# Substitutions in a nanobody against holo-[acyl-carrier-protein] synthase

The target was holo-[acyl-carrier-protein] synthase from Clostridia, an enzyme that attaches a phosphopantetheine arm to acyl carrier protein. The site was a patch of helices and connecting loops, where lysines and other polar residues lay among phenylalanines.

Target sequence, possibly a single domain of the protein: MSIGIDIVEVERIKRACKNKRFFKKIFSDKEINTLNENKFFFQSIAARFAAKEAVAKALGTGIGEVSWKDIEILKDEKGKPRVFLYGKAKDIFLKKGFKFIDISLSHTKEYACAVACIMGGLFDESGNAGNHEENG

Starting nanobody (VHH) sequence: EVQLVESGGGVVQPGGSLRLSCVASRITFSLVLTAWYRQTPGNQRDWLATIWPNGDTLYADSVKGRFTVSRDNAKNTVYLQMNSLRPEDTALYYCRDLDDGYWGQGTLVTVSS

Predicted complex (target, then binder):
């Protein structure tokens, strides 16, 4: 299991988003559409920013090696945030044998945070190095 | 006290054009991000375009090249120029102050074949 966490100031994100290049660099059209009904637009944007950072940390890289758009945060039918990986982020996820990723987001007026949990690996919970069974 | 009022909607034939207006009270459009959305029955609102305080714009792929957003700071008004209209553009159109989350009431555009 790999965990990443990030927290950001909402005002920092709001100021950064006053620059179109920052906004377009980080978010896809689909991600923007997930915020259509959200009254707290910049808090929700900040939470997604934190989520991308958290996912990149959980992958073991941080943003830089993986790009912002390699990690897309969308909503399912019930409005739950869901993560979609592309490019380098997807390659790392698959190469490390990960099977599952989930996130949780939260914000106040001043701060947004996210946690990412990635599961899958080379060893089982019993501590065995492999699935080895010996018959006498 | 904060109000956004859209106008300019109506009935138009395919291939036609309309210009929508969004007028605000207690909001200065040159200081905030403003966006246009549209909504068809039974669906969520779809983002169409955003205009920044400095005049920069961004468009959804579905309308790029056909729709143009602009702003007149003296009139505190944001516009959506819609050209080459298609029946699938039929919707209720909204402007939105993204900084503070306010919505207008919407103006109906009907493109009938």
């Amino acid at each position: 299991m790999s965990i990443g966490i990030d927290i950001v100031e909402v005002e920092r994100i709001k100021r950064a988003c006053k620059n179109k290049r920052f906004f377009k660099k980080i978010f896809s059209d689909k991600e923007i559409n997930t915020l259509n009904e959200n009254k707290f637009f910049f808090q929700s944007i900040a939470a997604r920013f934190a989520a991308k950072e958290a996912v990149a940390k959980a992958l073991g890289t941080g943003i830089g090696e993986v790009s912002w758009k390699d990690i897309e945060i969308l909503k399912d039918e019930k409005g739950k945030p869901r993560v979609f990986l592309y490019g380098k982020a997807k390659d790392i996820f698959l190469k490390k044998g990960f099977k599952f990723i989930d996130i949780s987001l939260s914000h106040t007026k001043e701060y947004a945070c996210a946690v990412a949990c990635i599961m899958g690996g080379l060893f089982d919970e019993s501590g065995n190095a492999g699935n080895h069974e010996e018959n006498g | 006290e904060v109000q956004l009022v859209e106008s300019g909607g109506g009935v138009v034939q395919p291939g036609g054009s309309l210009r929508l207006s969004c007028v605000a009270s207690r909001i200065t459009f040159s200081l905030v991000l403003t966006a246009w959305y549209r909504q068809t029955p039974g669906n969520q609102r779809d983002w169409l375009a955003t205009i920044w305080p400095n005049g920069d714009t961004l468009y959804a792929d579905s309308v790029k090249g056909r729709f143009t957003v602009s702003r007149d700071n003296a009139k505190n008004t944001v516009y959506l120029q819609m050209n080459s209209l298609r029946p699938e553009d039929t919707a209720l159109y909204y402007c939105r102050d993204l900084d503070d989350g306010y919505w207008g009431q919407g103006t109906l555009v009907t493109v009938s074949s």

All structures and binding changes described here were computed, not measured. Residues are numbered sequentially along each chain, without an antibody numbering scheme. In each round, a script made one or more substitutions in the running best, usually in its binding loops (CDR1, CDR2 and CDR3), and only an improved variant took its place.

## Round 1: p.Leu98Pro

Proline replaced CDR3 Leu98, which rested against target Phe41. Predicted binding with p.Leu98Pro worsened greatly, and leucine was kept. The variant could not be placed reliably on the target, so its contacts were unknown. Proline may have both shrunk the hydrophobic contact and constrained the loop backbone.

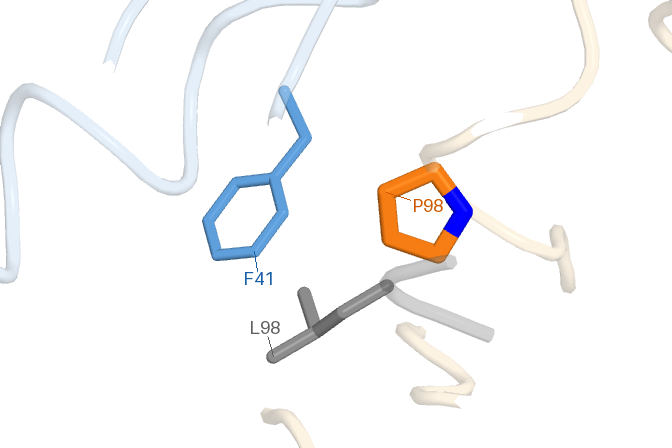
The p.Leu98Pro substitution beside target Phe41, with the old side chain in gray, the new one in orange and the target in blue. Here and below, any dashes link polar atoms that lie close in one sampled model; some don't hold up in repeat predictions, and the text doesn't count them.

## Round 2: p.Leu33Tyr

In CDR1, Leu33 lay against target Lys18 and was changed to tyrosine. The mutant showed sharply diminished computed binding and was discarded. No dependable model of the complex emerged, but a rigid phenol ring may have been too bulky for the space beside the lysine.

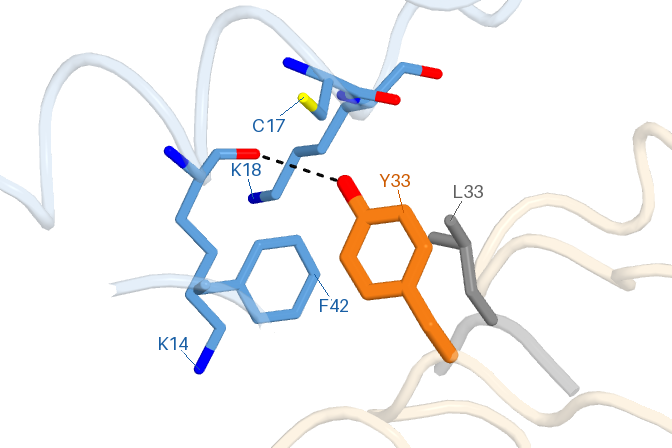
The p.Leu33Tyr substitution with target Lys14, Cys17, Lys18 and Phe42.

## Round 3: p.Asp99Ser and p.Asp100Ile

Adjacent CDR3 aspartates became serine and isoleucine. Asp99 had formed a salt bridge with target Lys18 and touched Phe42, whereas Asp100 only grazed target Lys39. After these substitutions, predicted affinity was much lower, and neither was kept. The binding geometry was uncertain. Removing negative charge near lysines was a plausible cause, although the two effects could not be separated.

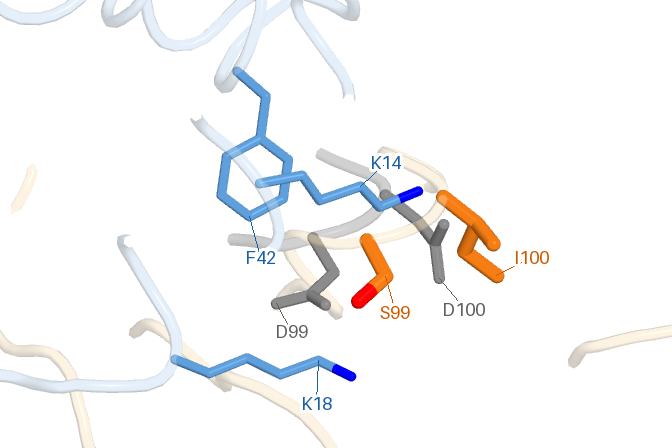
The p.Asp99Ser and p.Asp100Ile substitutions with target Lys14, Lys18 and Phe42.

## Round 4: p.Asp99Ala

Here Asp99, the partner of target Lys18 and Phe42, was changed alone. When placed in the running best, p.Asp99Ala shifted modelled binding unfavorably, so aspartate stayed. The new contacts could not be assigned with confidence. Because alanine cannot form a salt bridge, the result suggested that the carboxylate was useful.

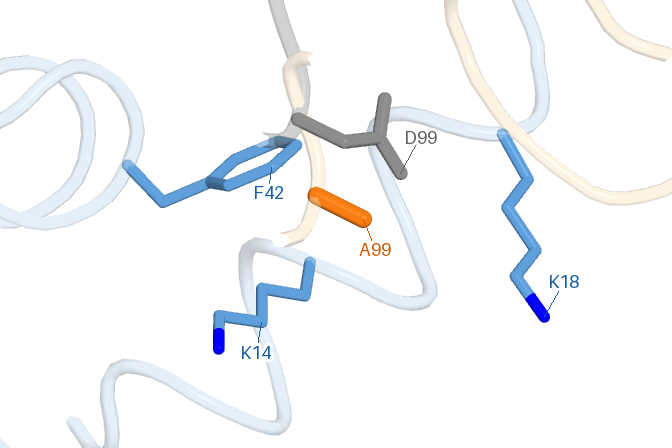
The p.Asp99Ala substitution with target Lys14, Lys18 and Phe42.

## Round 5: p.Leu31Ala

CDR1 Leu31, whose backbone hydrogen-bonded to target Lys18, was shortened to alanine. Predicted binding was essentially unchanged relative to the running best, which kept its leucine. Ala31 made the same hydrogen bond, consistent with an interaction that did not require the leucine side chain.

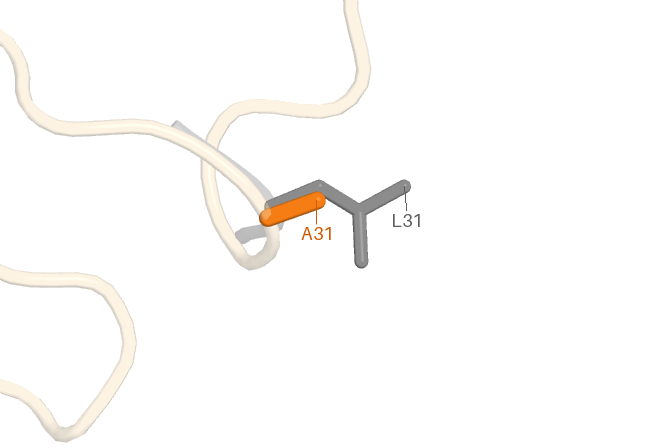
The p.Leu31Ala substitution, with no target residue near enough to be drawn.

## Round 6: p.Asp56Leu

Leucine replaced CDR2 Asp56, which lay against target Lys20. The p.Asp56Leu variant was predicted to bind far worse and was dropped. Its position on the target was unresolved. Although Asp56 had shown no salt bridge, an acidic group probably suited the lysine's surroundings better than a hydrocarbon did.

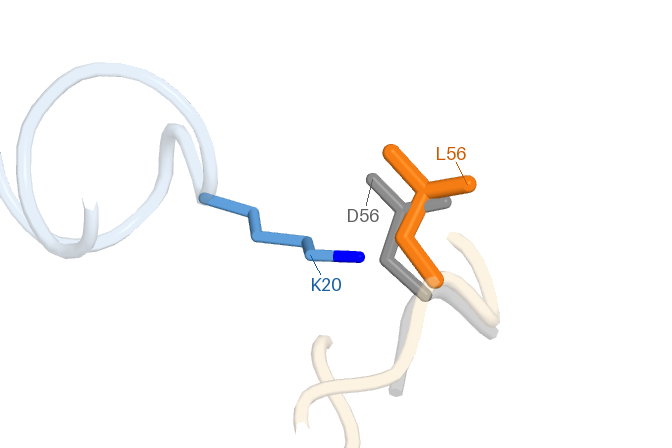
The p.Asp56Leu substitution beside target Lys20.

## Round 7: p.Leu58Ile

CDR2 Leu58, in contact with target Lys20, Phe23 and Lys24, was exchanged for its isomer. Computed binding with p.Leu58Ile held roughly steady, and the starting design remained the running best. Ile58 touched target Lys20 and Phe23 but no longer Lys24. Similar size and hydrophobicity apparently made the two side chains nearly interchangeable.

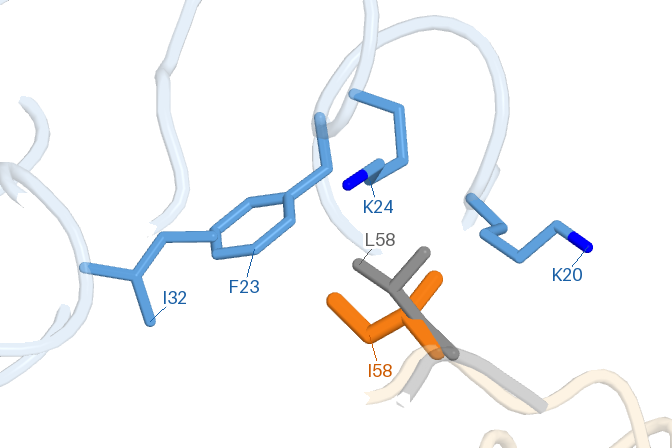
The p.Leu58Ile substitution with target Lys20, Phe23, Lys24 and Ile32.

## Round 8: p.Leu31Ile

Leu31, with its backbone hydrogen bond to target Lys18, became isoleucine. The mutant showed enhanced predicted binding and became the running best. The bond persisted, while binder Leu58 gained contact with target Ile32 and binder Arg96 gained a hydrogen bond to the backbone of target Lys39. The local contacts did not explain the gain, though branching near the backbone may have adjusted how the nanobody sat.

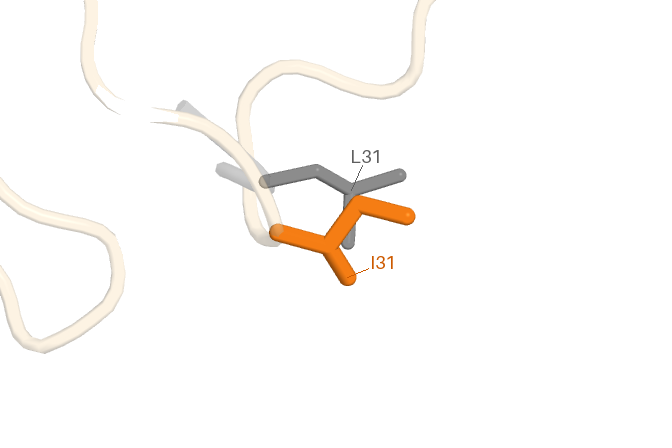
The p.Leu31Ile substitution, with no target residue within drawing range.

## Round 9: p.Leu33His and p.Arg96Tyr

Histidine replaced Leu33, next to target Lys18, and tyrosine replaced CDR3 Arg96, which hydrogen-bonded to the backbone of target Asn38 and Lys39. After these substitutions, expected affinity was far lower, and both were rejected. No trustworthy arrangement of the complex was found. A poorly fitting ring at position 33, loss of the arginine's bonds, or both could have been responsible.

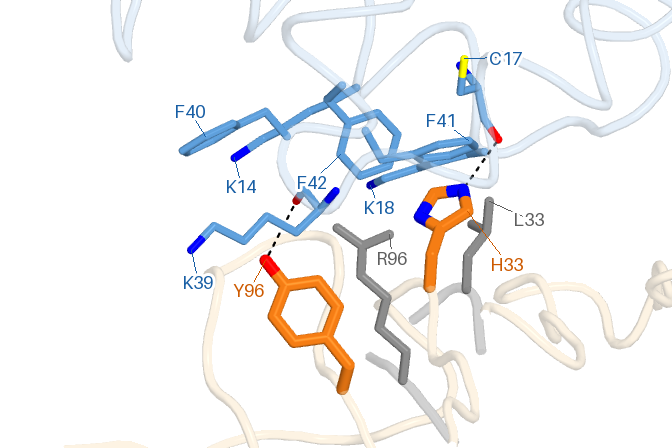
The p.Leu33His and p.Arg96Tyr substitutions with target residues including Lys18, Lys39 and Phe42.

## Round 10: p.Trp52Val and p.Leu58Gln

In CDR2, Trp52 became valine and Leu58 became glutamine. Trp52 had hydrogen-bonded to the backbone of target Cys17 and covered Lys18, Lys20 and Phe23, while Leu58 had touched target Phe23, Lys24 and Ile32. Placed in the running best, the pair caused a large unfavorable shift in predicted binding and was not retained. The resulting interface was uncertain. Both changes plausibly removed hydrophobic cover from target Phe23, and valine could not supply the indole's hydrogen bond.

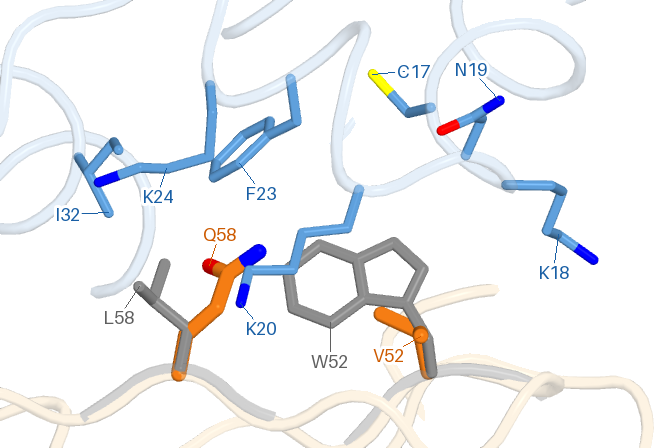
The p.Trp52Val and p.Leu58Gln variant laid onto the earlier design's pose, with target residues including Cys17, Lys20, Phe23 and Ile32.

## Round 11: p.Arg96Phe

Arg96, bonded to the backbone of target Asn38 and Lys39, was changed alone to phenylalanine. Computed binding was greatly weakened relative to the running best, so arginine stayed. Phe96 merely brushed target Glu37 and Asn38, and binder Trp47 lost contact with target Asn36. This target loop probably favored hydrogen-bond donors for its carbonyls, which arginine offers and a phenyl ring lacks.

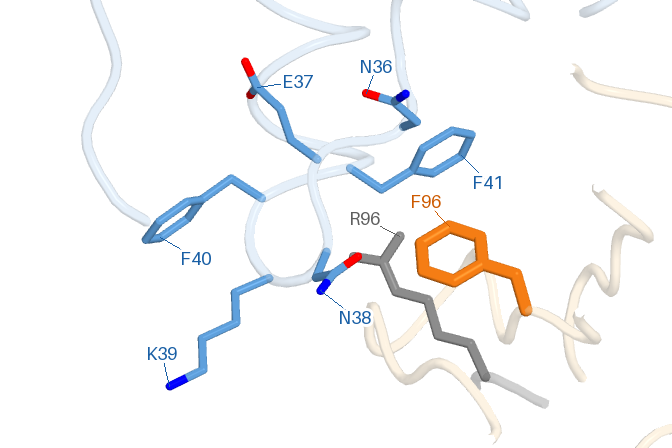
The p.Arg96Phe substitution with target residues Asn36 through Phe41.

## Round 12: p.Leu33Phe

Phenylalanine replaced Leu33 beside target Lys18. The p.Leu33Phe variant was expected to bind worse and was set aside. The ring reached target Cys17, Lys18 and Phe42, but binder Ile31 lost its hydrogen bond to that lysine. Binder Asp99 switched its salt bridge from target Lys18 to Lys14, and binder Trp47 left target Asn33. Taken with the tyrosine result, this suggested that a ring here disturbed neighboring interactions.

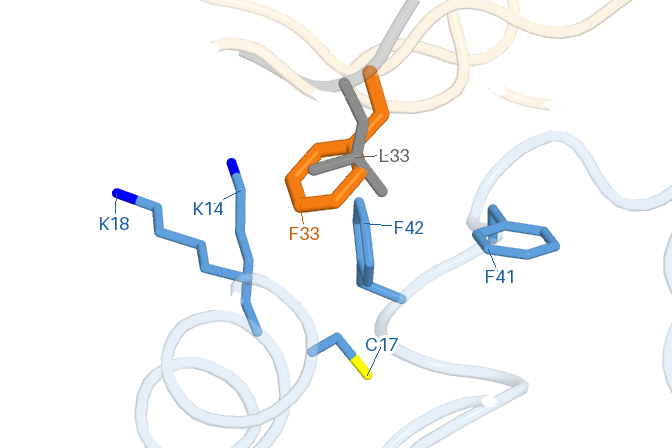
The p.Leu33Phe substitution with target Lys14, Cys17, Lys18, Phe41 and Phe42.

## Round 13: p.Gly101Asn

CDR3 Gly101, which had no consistent contact with the target, became asparagine. Predicted binding with p.Gly101Asn improved, and it joined Ile31 in the running best. Asn101 hydrogen-bonded to the backbone of target Lys39, probably adding an anchor on the loop already held by binder Arg96.

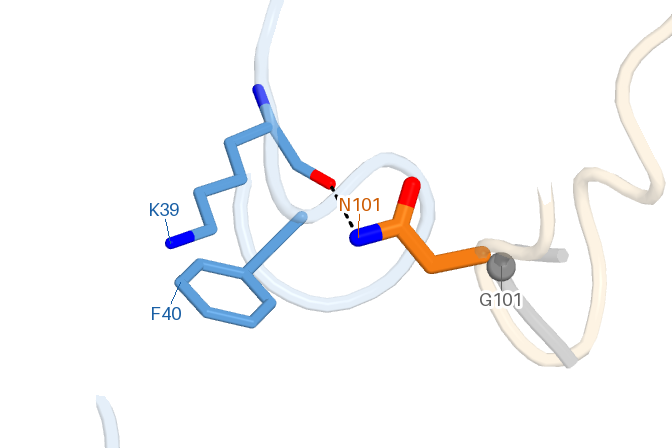
The p.Gly101Asn substitution with target Lys39 and Phe40.

## Round 14: p.Thr50Leu and p.Leu58Tyr

In CDR2, leucine replaced Thr50, which scarcely reached target Asn36, and tyrosine replaced Leu58, then against target Lys20, Lys24 and Ile32. The double mutant showed enhanced modelled binding, and both substitutions were carried forward.

Leu50 settled against target Phe23. Tyr58 contacted target Lys20, Lys24 and Asp29, hydrogen-bonding to Lys24 and Asp29. In the binder framework, Gln44 met target Glu37, the Arg45 backbone bonded to target Asn36 and Glu37, and Asp46 no longer lay near the like charge of that glutamate. However, binder Leu33 lost contact with target Lys18, and binder Tyr37 lost its hydrogen bond to target Asn36. The new packing and polar bonds presumably outweighed these losses, but this round isolated neither substitution.

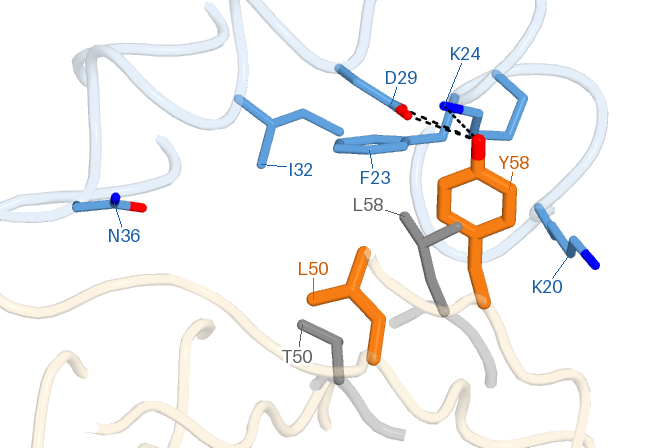
The p.Thr50Leu and p.Leu58Tyr substitutions with target Lys20, Phe23, Lys24, Asp29, Ile32 and Asn36.

## Round 15: p.Tyr58Ile

Isoleucine replaced Tyr58, which touched target Lys20 and hydrogen-bonded to Lys24 and Asp29. After p.Tyr58Ile, predicted affinity was lower, so tyrosine stayed. Ile58 lay against target Lys20, Phe23 and Lys24 without hydrogen bonds, and binder Arg45 lost a salt bridge to target Glu37. With Leu50 held constant, this indicated that tyrosine itself contributed, probably through its hydroxyl.

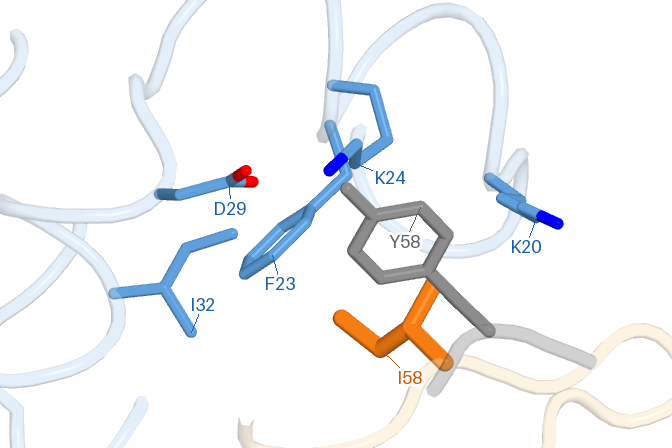
The p.Tyr58Ile substitution with target Lys20, Phe23, Lys24, Asp29 and Ile32.

## Round 16: p.Trp52Phe

Trp52, bonded to the backbone of target Cys17 and nestled among Lys18, Lys20 and Phe23, became phenylalanine. In the running best, p.Trp52Phe shifted computed binding unfavorably and was not adopted. Phe52 touched all those target residues and Asn19 but made no hydrogen bond. Among other rearrangements, binder Asp99 lost a backbone bond to target Lys14, and binder Asn101 lost contact with target Phe40. A smaller ring without the indole NH was apparently an incomplete replacement.

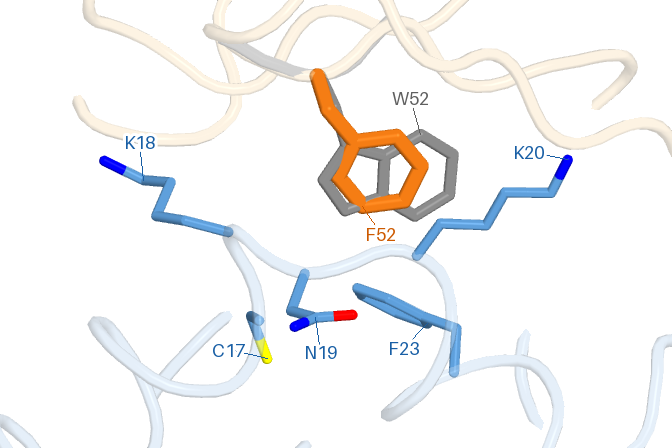
The p.Trp52Phe substitution with target Cys17, Lys18, Asn19, Lys20 and Phe23.

## Round 17: p.Ile31Trp

Tryptophan replaced Ile31, whose backbone bonded to target Lys18. Predicted binding was weakened relative to the running best, which kept isoleucine. The backbone bond survived, but binder Arg45 lost its salt bridge to target Glu37, and binder Tyr58 traded target Lys20 for Ile32. Local contacts again offered no explanation, so the bulky side chain may have acted indirectly.

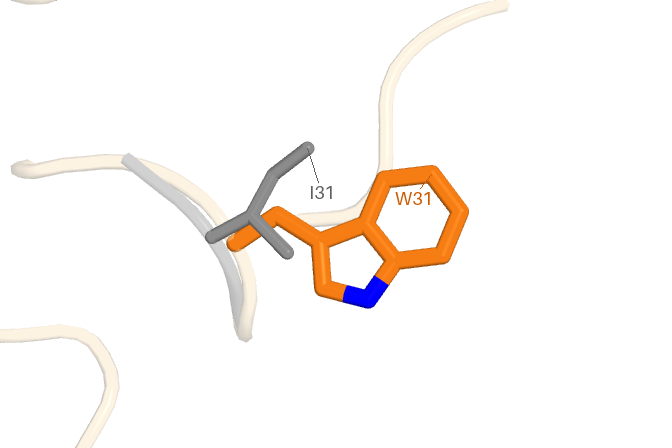
The p.Ile31Trp substitution, with no target residue close enough to appear.

## Round 18: p.Asn101Gln

Asn101, which by now touched target Lys39 and Phe40 and hydrogen-bonded to the backbone of Phe41, was lengthened to glutamine. The p.Asn101Gln variant was predicted to bind far worse and was discarded. Gln101 retained only the contact with target Lys39. Among wider shifts, binder Ile31 lost its bond to target Lys18, and binder Tyr58 lost packing against target Lys20 and Asp29. The extra methylene probably carried the amide out of hydrogen-bonding position.

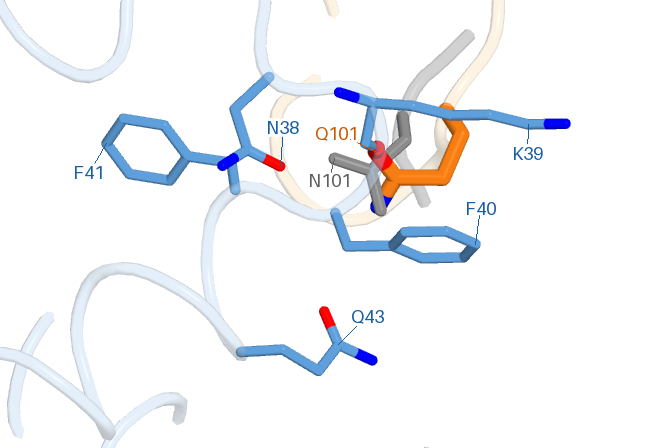
The p.Asn101Gln substitution with target Asn38, Lys39, Phe40, Phe41 and Gln43.

## The resulting design and what the target favored

The overall best was the round 14 design, carrying p.Leu31Ile, p.Thr50Leu, p.Leu58Tyr and p.Gly101Asn. It was predicted to bind far better than the starting nanobody, and its interface was modelled with confidence.

Final sequence: EVQLVESGGGVVQPGGSLRLSCVASRITFSIVLTAWYRQTPGNQRDWLALIWPNGDTYYADSVKGRFTVSRDNAKNTVYLQMNSLRPEDTALYYCRDLDDNYWGQGTLVTVSS

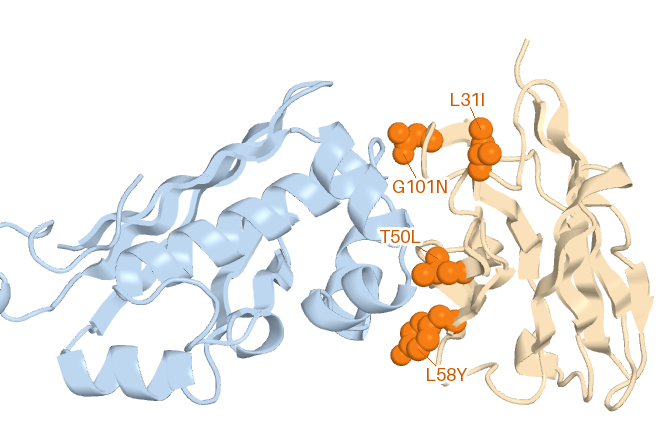
The whole final complex, with the target in pale blue, the binder in pale orange and the side chains that differ from the start as orange spheres.

Around target Phe23, the predictions favored a CDR2 that combined hydrophobic surface with hydrogen bonding: tryptophan at 52 and tyrosine at 58, accompanied by leucine at 50, which was never tested alone. Along the target backbone from Asn38 to Phe41, they favored hydrogen-bonding side chains of suitable reach, namely binder Arg96 and Asn101, with Leu98 against target Phe41. Aspartates at binder positions 56 and 99 suited target Lys20 and Lys18, respectively. In CDR1, the medium-sized aliphatic residues Ile31 and Leu33 fared best. Framework residues Tyr37, Gln44, Arg45 and Trp47 also met the target but were not varied.

The predictions disfavored aromatic rings at binder positions 31, 33 and 96, proline at 98, a smaller side chain at 52, a longer amide at 101, and removal of the negative charge at 56 or 99.